# Changing a nanobody against ribosomal protein bS16

A phenylalanine sits in a loop of bS16, a protein of the bacterial small ribosomal subunit, flanked by a lysine and an isoleucine and followed closely by two glutamates. This stretch is part of the site facing our nanobody.

Target sequence: MAVKIRMKRMGKKKKPFYRIVVADARAPRDGKFIEEVGFYNPCQEPVELKLDAEAIQGWIKNGAKPTDTVAALLKKENIIG

Starting nanobody: QVQLQESGGGLVQAGGSLRLSCAASGSSIKYTTMGWYRQAPGKQRELVAAIFRRGGIVYANSVKGRFTISRDNAANTVYLQMNSLKPEDTAVYYCNVLAVDDDGGADDYWGQGTQVTVSS

Predicted starting complex, target first:
Amino acid sequence: MAVKIRMKRMGKKKKPFYRIVVADARAPRDGKFIEEVGFYNPCQEPVELKLDAEAIQGWIKNGAKPTDTVAALLKKENIIG
Amino acid sequence: QVQLQESGGGLVQAGGSLRLSCAASGSSIKYTTMGWYRQAPGKQRELVAAIFRRGGIVYANSVKGRFTISRDNAANTVYLQMNSLKPEDTAVYYCNVLAVDDDGGADDYWGQGTQVTVSS
């Protein structure tokens, strides 16, 4: 029912980078995600941010809610207002 | 569990080309993002290229225009065509799939890597 767009950490603790995923907010911690829609590496210079804008916009139109951190990235890339 | 095996690396002159393959077994890659990363000595592993589930493609800025990623779902294999190779492309290249593990945390499945060495 409730669907979130959130970060999942990949890489090591000291040098994290993230995938941006769509997941059911009610899924247990060991549960599934629905779709992977982006990559975010804050440790790169310049910062690397790669987003599947069409997929993300489609999910938001269908009621998915990005977390505050993801929403900021989406605004930076002009995917949302 | 997904098992990934990279192949196609080797030694090549600058300006040359290589094609990497990553064969997956244990699960279909059709409904997940697959990608190529690389790690040069003394550097952090970095994204090279990825295909999202829906077919969207992204490239690292350093390889855009020179590398092409593609996926063959019937062969359960992803490819990286690398053209106009430069010495700075020298690295171990890793194939990756993001999957949910048993404890509910997301983690990546990685191949063992294939060495690409570009001589000047």
């Amino acid at each position: 029912m409730a669907v979130k767009i959130r970060m999942k950490r990949m890489g090591k603790k000291k040098k994290p980078f993230y995938r941006i995923v769509v997941a059911d907010a009610r899924a247990p911690r060991d549960g599934k995600f629905i779709e992977e829609v982006g990559f975010y590496n804050p440790c790169q210079e310049p910062v690397e941010l790669k987003l599947d804008a069409e997929a993300i916009q489609g999910w938001i139109k269908n009621g998915a809610k990005p977390t505050d951190t993801v929403a900021a990235l989406l605004k930076k890339e002009n995917i949302i207002g | 569990q997904v098992q990934l095996q990279e192949s196609g690396g080797g030694l090549v002159q600058a300006g040359g080309s290589l094609r990497l393959s990553c064969a997956a077994s244990g699960s279909s890659i059709k409904y997940t993002t697959m990608g190529w990363y690389r790690q040069a000595p003394g550097k952090q592993r970095e994204l090279v290229a990825a295909i999202f589930r829906r077919g969207g493609i992204v490239y690292a800025n350093s390889v855009k225009g020179r590398f092409t990623i593609s996926r063959d779902n019937a062969a359960n294999t992803v490819y990286l065509q690398m053209n106009s190779l430069k010495p700075e492309d020298t690295a171990v290249y890793y194939c990756n799939v993001l999957a949910v593990d048993d404890d509910g945390g997301a983690d990546d499945y990685w191949g063992q890597g294939t060495q690409v060495t570009v001589s000047s």

Every structure and every effect on binding here is computed, not measured. Residues are numbered sequentially along each chain, not by an antibody scheme. Each variant is compared with its parent, the best design so far.

## R54Y and L98D

Are R54Y and L98D bad news for binding? Yes, predicted binding is far weaker. In the parent, CDR2's R54 forms a salt bridge with target E35, and CDR3's L98 rests against target R19, F33 and E36. The variant cannot be placed reliably. Plausibly, it suffers from losing a charge pair and putting a carboxylate beside target E36.

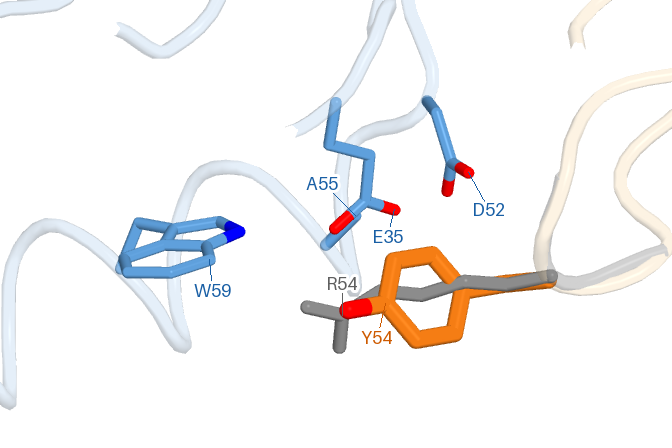
R54Y is laid onto the parent's pose, with the old side chain gray, the new one orange, and target E35, D52, A55 and W59 blue. Throughout, dashed lines are the polar contacts of just the one model drawn; the description keeps to bonds found in a majority of the models.

## G56V and G105Y

Is the G56V, G105Y variant predicted to bind more strongly? Yes, much more strongly. Neither glycine has a steady contact, whereas V56 in CDR2 meets target D52 and Y105 in CDR3 lies against target K32, F33 and I34. Both side chains probably cover surface that glycine leaves bare, though their contributions cannot be separated. This variant becomes the parent.

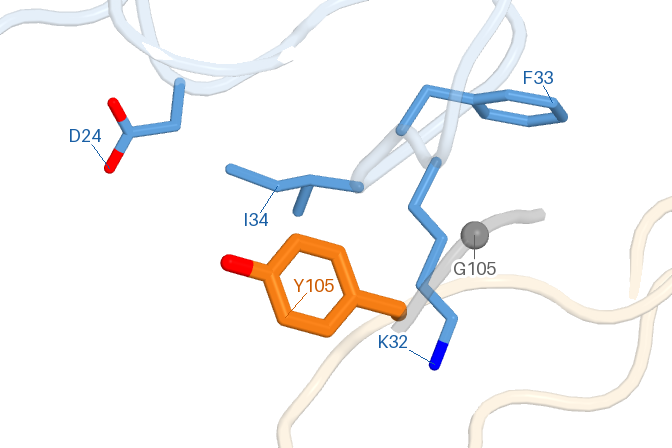
G105Y is shown by target D24, K32, F33 and I34, with the old binder laid onto the new pose.

## V56L and G104Y

Do V56L and G104Y reduce binding? Yes, the predicted loss is large. Leucine meets target D52 just as valine does, and binder position 104 merely goes from grazing target I34 to grazing F33. Framework Q44 loses its hydrogen bond to the backbone of target K12, so the extra bulk may shift the nanobody.

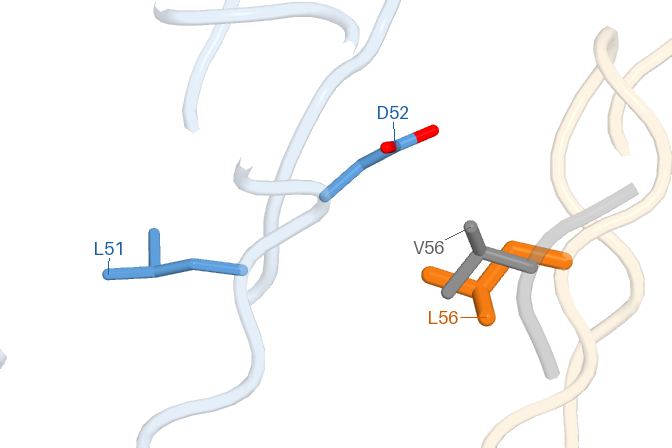
V56L is shown beside target L51 and D52.

## F52L and D101G

Are F52L and D101G bad news for binding? No, the prediction improves. The smaller L52 keeps target E36 and V37 but releases G38, F39 and D52, while G101 gives up a salt bridge to target K32. Meanwhile, binder R54 trades its salt bridge with target E35 for bridges with D52 and E54. That rearrangement may outweigh the lost contacts. Both changes are carried forward.

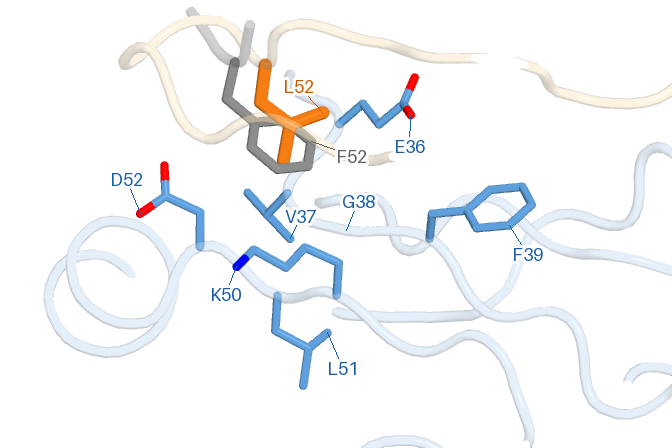
F52L is shown with target E36, V37, G38, F39 and D52.

## S28G, V100T and A106S

Is the S28G, V100T, A106S variant predicted to bind more strongly? Yes, it appears to. Binder position 28 has no steady contact either way, and position 100 still only grazes target I34. S106 keeps alanine's packing and backbone hydrogen bond with target F33, and its hydroxyl reaches the backbone of target I34. Binder T33 also gains a hydrogen bond to target E36. These new bonds may help, but no change is tested alone. All three enter the parent.

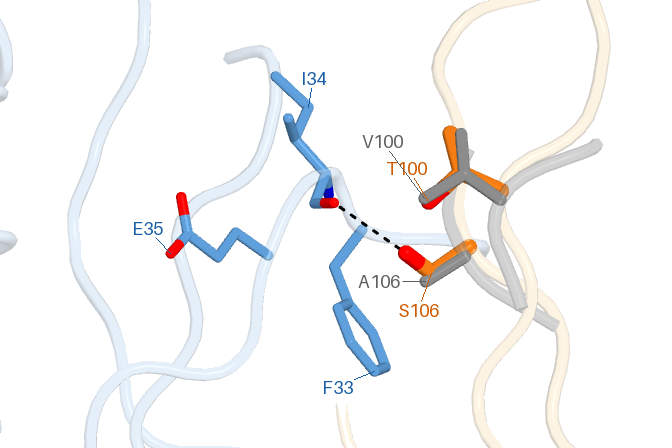
A106S and V100T are shown near target F33, I34 and E35.

## T33H, R53Y and V58Q

Do T33H, R53Y and V58Q reduce binding? Yes, modelled binding drops sharply. H33 still hydrogen-bonds to target E36, and Q58 still meets target F39 and K50. Y53 touches target E35 but cannot replace arginine's salt bridge, and binder R54 loses its bridge to target D52. Poorer charge pairing is one likely cause.

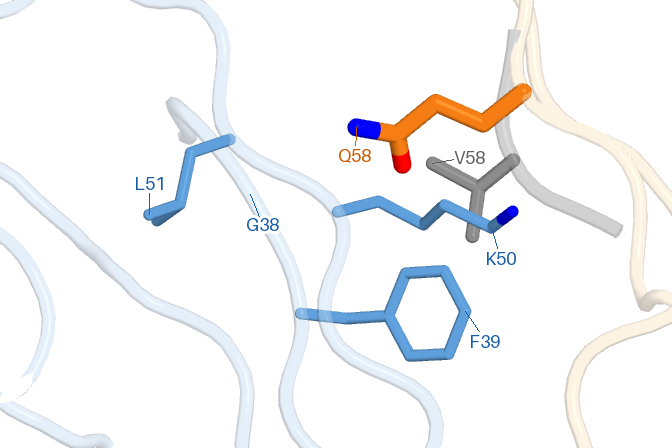
V58Q is shown with target G38, F39, K50 and L51.

## I29V, L98I and S106A

Do I29V, L98I and S106A spell trouble for binding? Yes, it is predicted to weaken. Binder position 29 has no steady contact before or after, and I98 keeps leucine's partners, target F33 and E36. A106 lacks the hydroxyl that bonds to target I34, and binder T33 loses its hold on target E36. These losses may explain the decline.

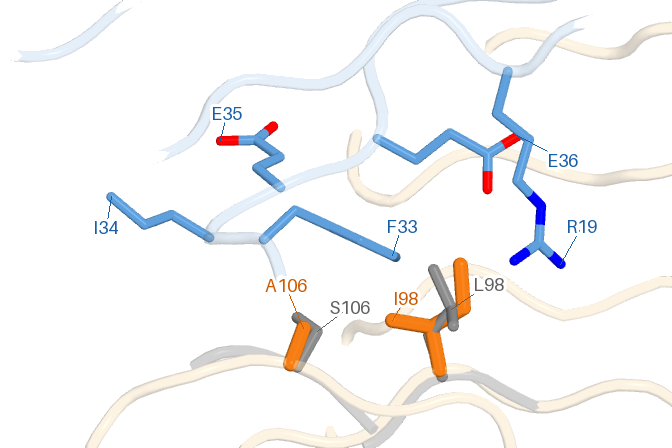
S106A and L98I are shown among target R19, F33, I34, E35 and E36.

## L52A and L98F

Is the L52A, L98F variant expected to bind more strongly? No, far more weakly, and its placement is too uncertain to read contacts from. In the parent, both leucines touch target E36, with L52 also on target V37 and L98 on target F33. Alanine may leave a gap, while phenylalanine may crowd its neighbours.

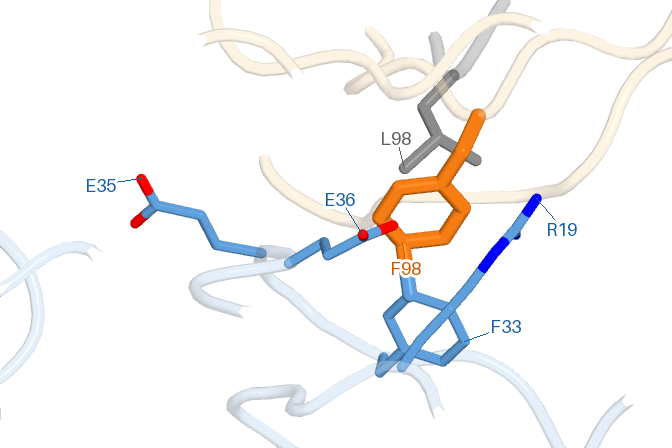
L98F is shown with target R19, F33, E35 and E36.

## I57P and L98F

Do I57P and L98F weaken binding? Yes, the computed drop is large. Proline, like isoleucine, only skims target K50, but it could distort the CDR2 backbone. F98 keeps target F33 and loses E36, while framework Y37 leaves target M10 and F17. Both variants with F98 fare poorly, suggesting that the ring fits badly, though each carries a second change.

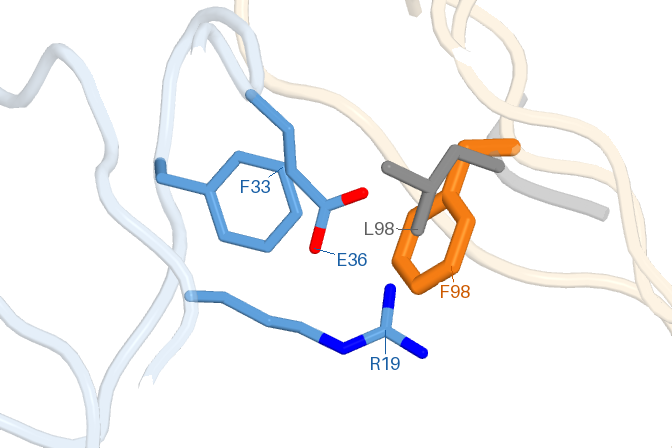
L98F is shown beside target R19, F33 and E36.

## R54K and S106I

Are R54K and S106I bad news for binding? Yes, predicted binding falls. K54 keeps target A55 but loses the salt bridges to target D52 and E54, perhaps because lysine's amine cannot span two carboxylates as arginine's broad guanidinium can. I106 keeps the backbone bond to target F33 and replaces the hydrogen bond to target I34 with packing.

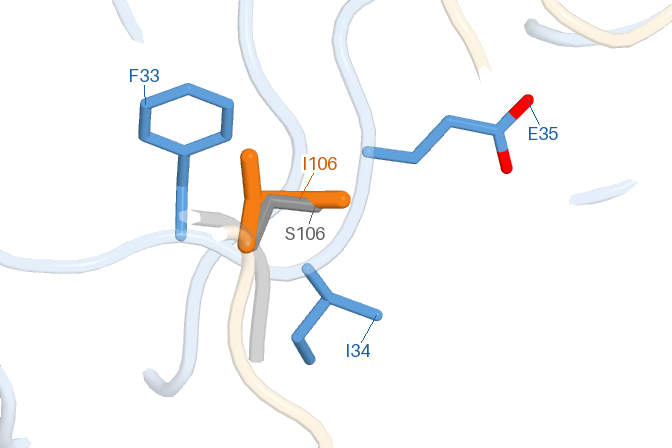
S106I is shown against target F33, I34 and E35.

## L52T and D108E

Is the L52T, D108E variant predicted to bind more strongly? No, it appears much weaker. Unlike leucine, T52 touches target F39 instead of E36 and V37. E108 preserves the salt bridge to target R19, but framework Q44 loses its bonds to the backbone of target K12 and K15. A shorter, more polar residue in CDR2 or a longer acid in CDR3 may tilt the nanobody.

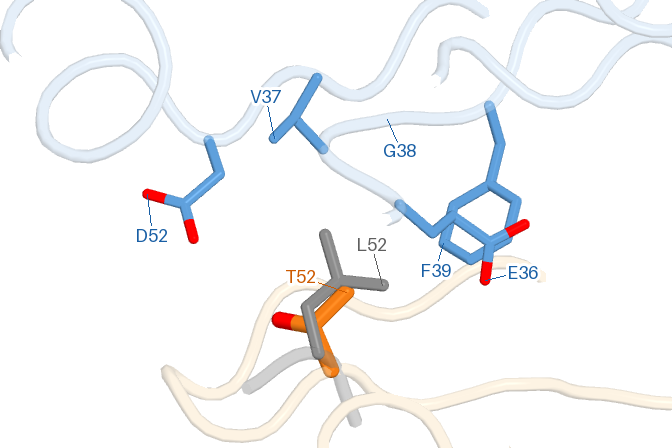
L52T is shown with target E36, V37, G38, F39 and D52.

## G104D, S106L and D108N

Do G104D, S106L and D108N reduce binding? No, predicted binding holds about level. Binder position 104 stays at the fringe of the site. L106 loses serine's hydrogen bond to target I34 but keeps the backbone bond to F33 and lies along target F33, I34 and E35. N108 holds target R19 by a hydrogen bond in place of a salt bridge. Added packing may offset the polar losses. The parent is unchanged.

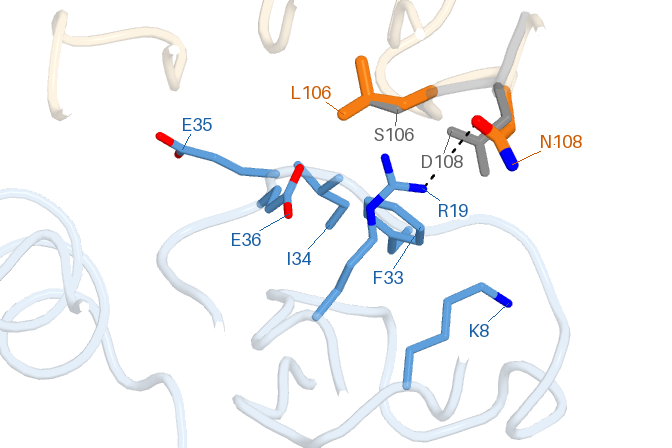
S106L and D108N are shown with target K8, R19, F33, I34 and E35.

## T100H, Y105T and D108R

Are T100H, Y105T and D108R bad news for binding? Yes, the prediction is far worse, with no dependable binding geometry. In the parent, T100 grazes target I34, Y105 covers target K32 and I34, and D108 pairs with target R19. Threonine probably covers less than the ring does, and R108 would face a like charge.

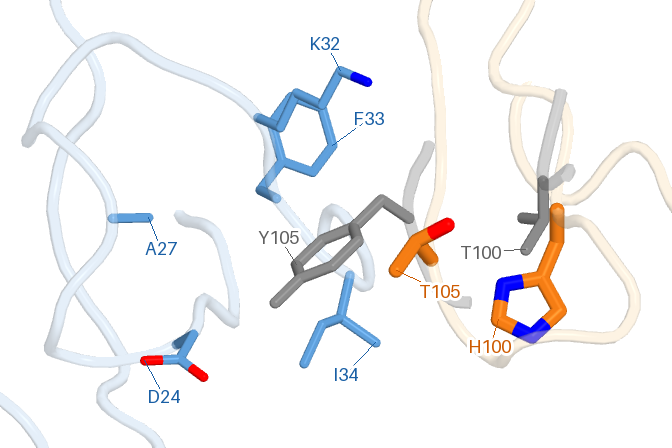
Y105T and T100H are shown near target D24, A27, K32, F33 and I34.

## V56I, V58I and S106P

Is the V56I, V58I, S106P variant expected to bind more strongly? No, more weakly. I56 retains target K50 and D52, and I58 adds target G38 to F39 and K50. P106, which has no amide hydrogen to donate, loses the backbone bond to target F33, and neighbouring Y105 lifts off target K32 and I34. A disturbed CDR3 is a plausible cause.

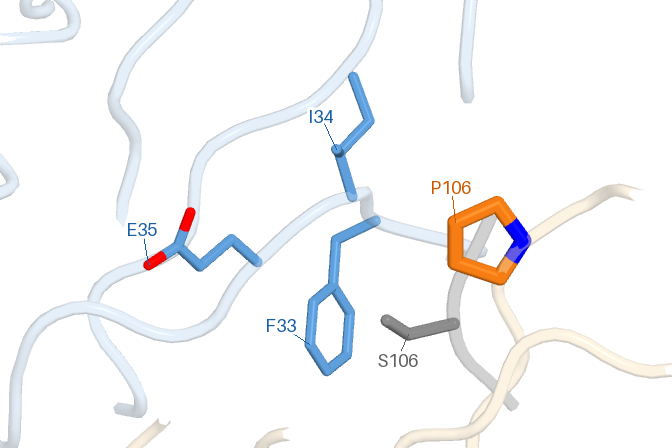
S106P is shown beside target F33, I34 and E35.

## L52F and Y105D

Do L52F and Y105D reduce binding? Yes, greatly, by prediction. F52 adds target G38 and D52 to leucine's contacts, but binder R54 leaves target D52 and returns to E35. This echoes the F52L variant in reverse, suggesting that the ring competes with R54 for room. D105 keeps target K32 but loses I34, whose nonpolar side chain is a poor match for a carboxylate.

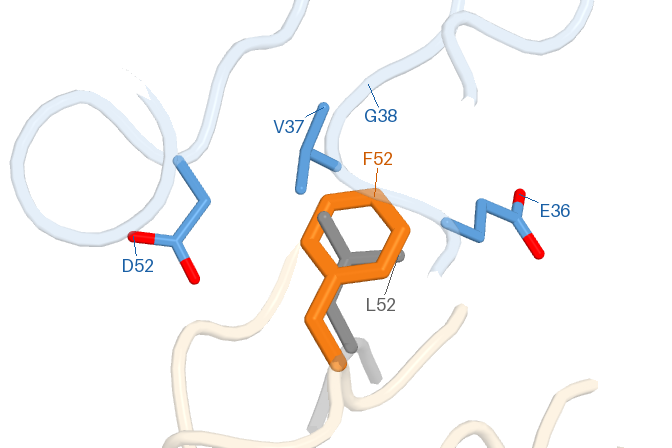
L52F is shown with target E36, V37, G38 and D52.

## R54K, T100A and D103Y

Do R54K, T100A and D103Y spell trouble for binding? Yes, computed binding is far weaker. None of the new residues makes a steady contact. Binder positions 100 and 103 lose only glancing touches on target I34 and K32, but position 54 loses its salt bridges to target D52 and E54. Binder T33 and L52 also slip off target E36. Again, positive charge alone seems unable to replace arginine.

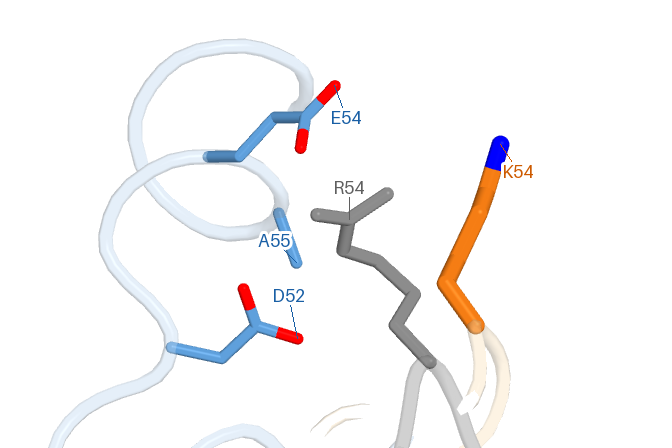
R54K is shown near target D52, E54 and A55.

## R53S and G104Y

Is the R53S, G104Y variant predicted to bind more strongly? No, far more weakly. S53 offers target E35 a hydrogen bond in place of a salt bridge, and binder R54 loses its bridge to target D52. Y104 sits more firmly on target I34 than glycine does, but any benefit seems too small to repay the lost charge pairs.

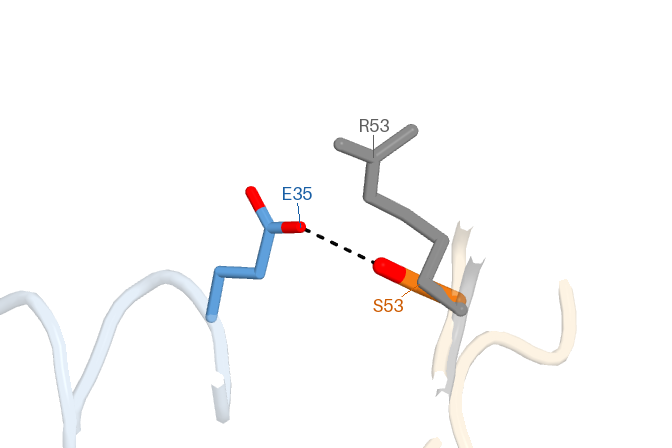
R53S is shown beside target E35.

## V56I and G104D

Do V56I and G104D reduce binding? Yes, the predicted reduction is large. I56 still meets target K50 and D52, and D104 still only brushes target I34. Elsewhere, binder T33 and S106 lose packing against target E36 and F33, respectively. The contacts do not readily explain so large a drop.

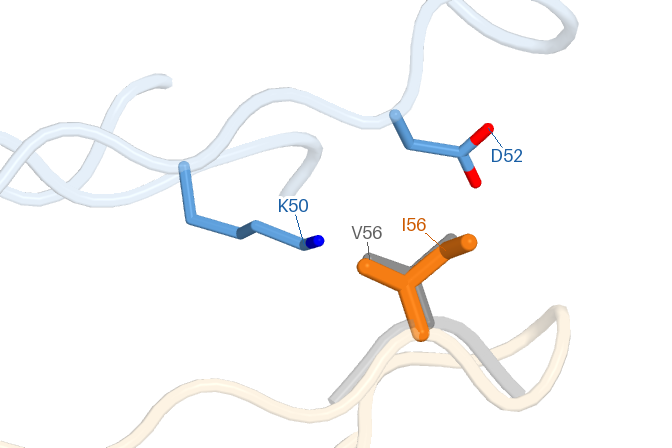
V56I is shown with target K50 and D52.

## What this target wants from a binder

The best design carries S28G, F52L, G56V, V100T, D101G, G105Y and A106S, and is predicted to bind far more strongly than the start.

Its sequence: QVQLQESGGGLVQAGGSLRLSCAASGSGIKYTTMGWYRQAPGKQRELVAAILRRGVIVYANSVKGRFTISRDNAANTVYLQMNSLKPEDTAVYYCNVLATGDDGYSDDYWGQGTQVTVSS

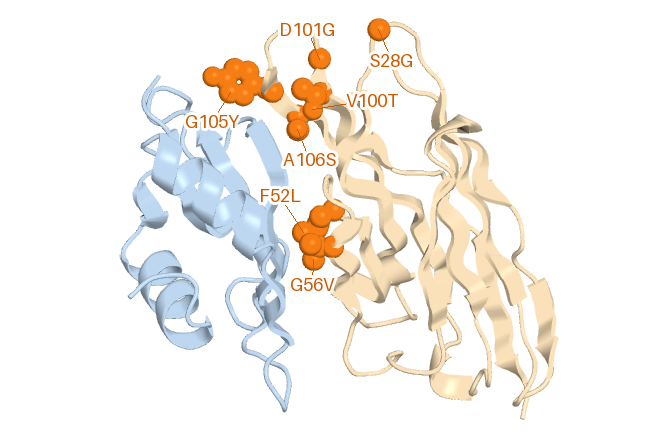
The final complex is shown with the target pale blue, the binder pale orange, and side chains that differ from the start as orange spheres.

In CDR2, the predictions favor arginines facing the target's acids: R53 for target E35, and R54 for target D52 and E54. Around them they favor modest aliphatic side chains, with L52 on target E36 and V37, V56 on target K50 and D52, and V58 on target F39 and K50.

In CDR3, they favor L98 against target F33 and E36, an aromatic Y105 over target K32 and I34, and a residue at 106 that keeps the backbone bond to target F33. Serine serves there, with D108 facing target R19, although leucine and asparagine at those positions do comparably in one combination. Outside these loops, binder T33 bonds to target E36, while framework Y37, Q44 and W110 hold the target loop from M10 to F17.

The predictions disfavor variants that replace either arginine, L52, L98 or Y105, enlarge V56, put proline at binder position 57 or 106, or reverse the charge at 108. Because every variant combines changes, each preference for a single position remains an inference.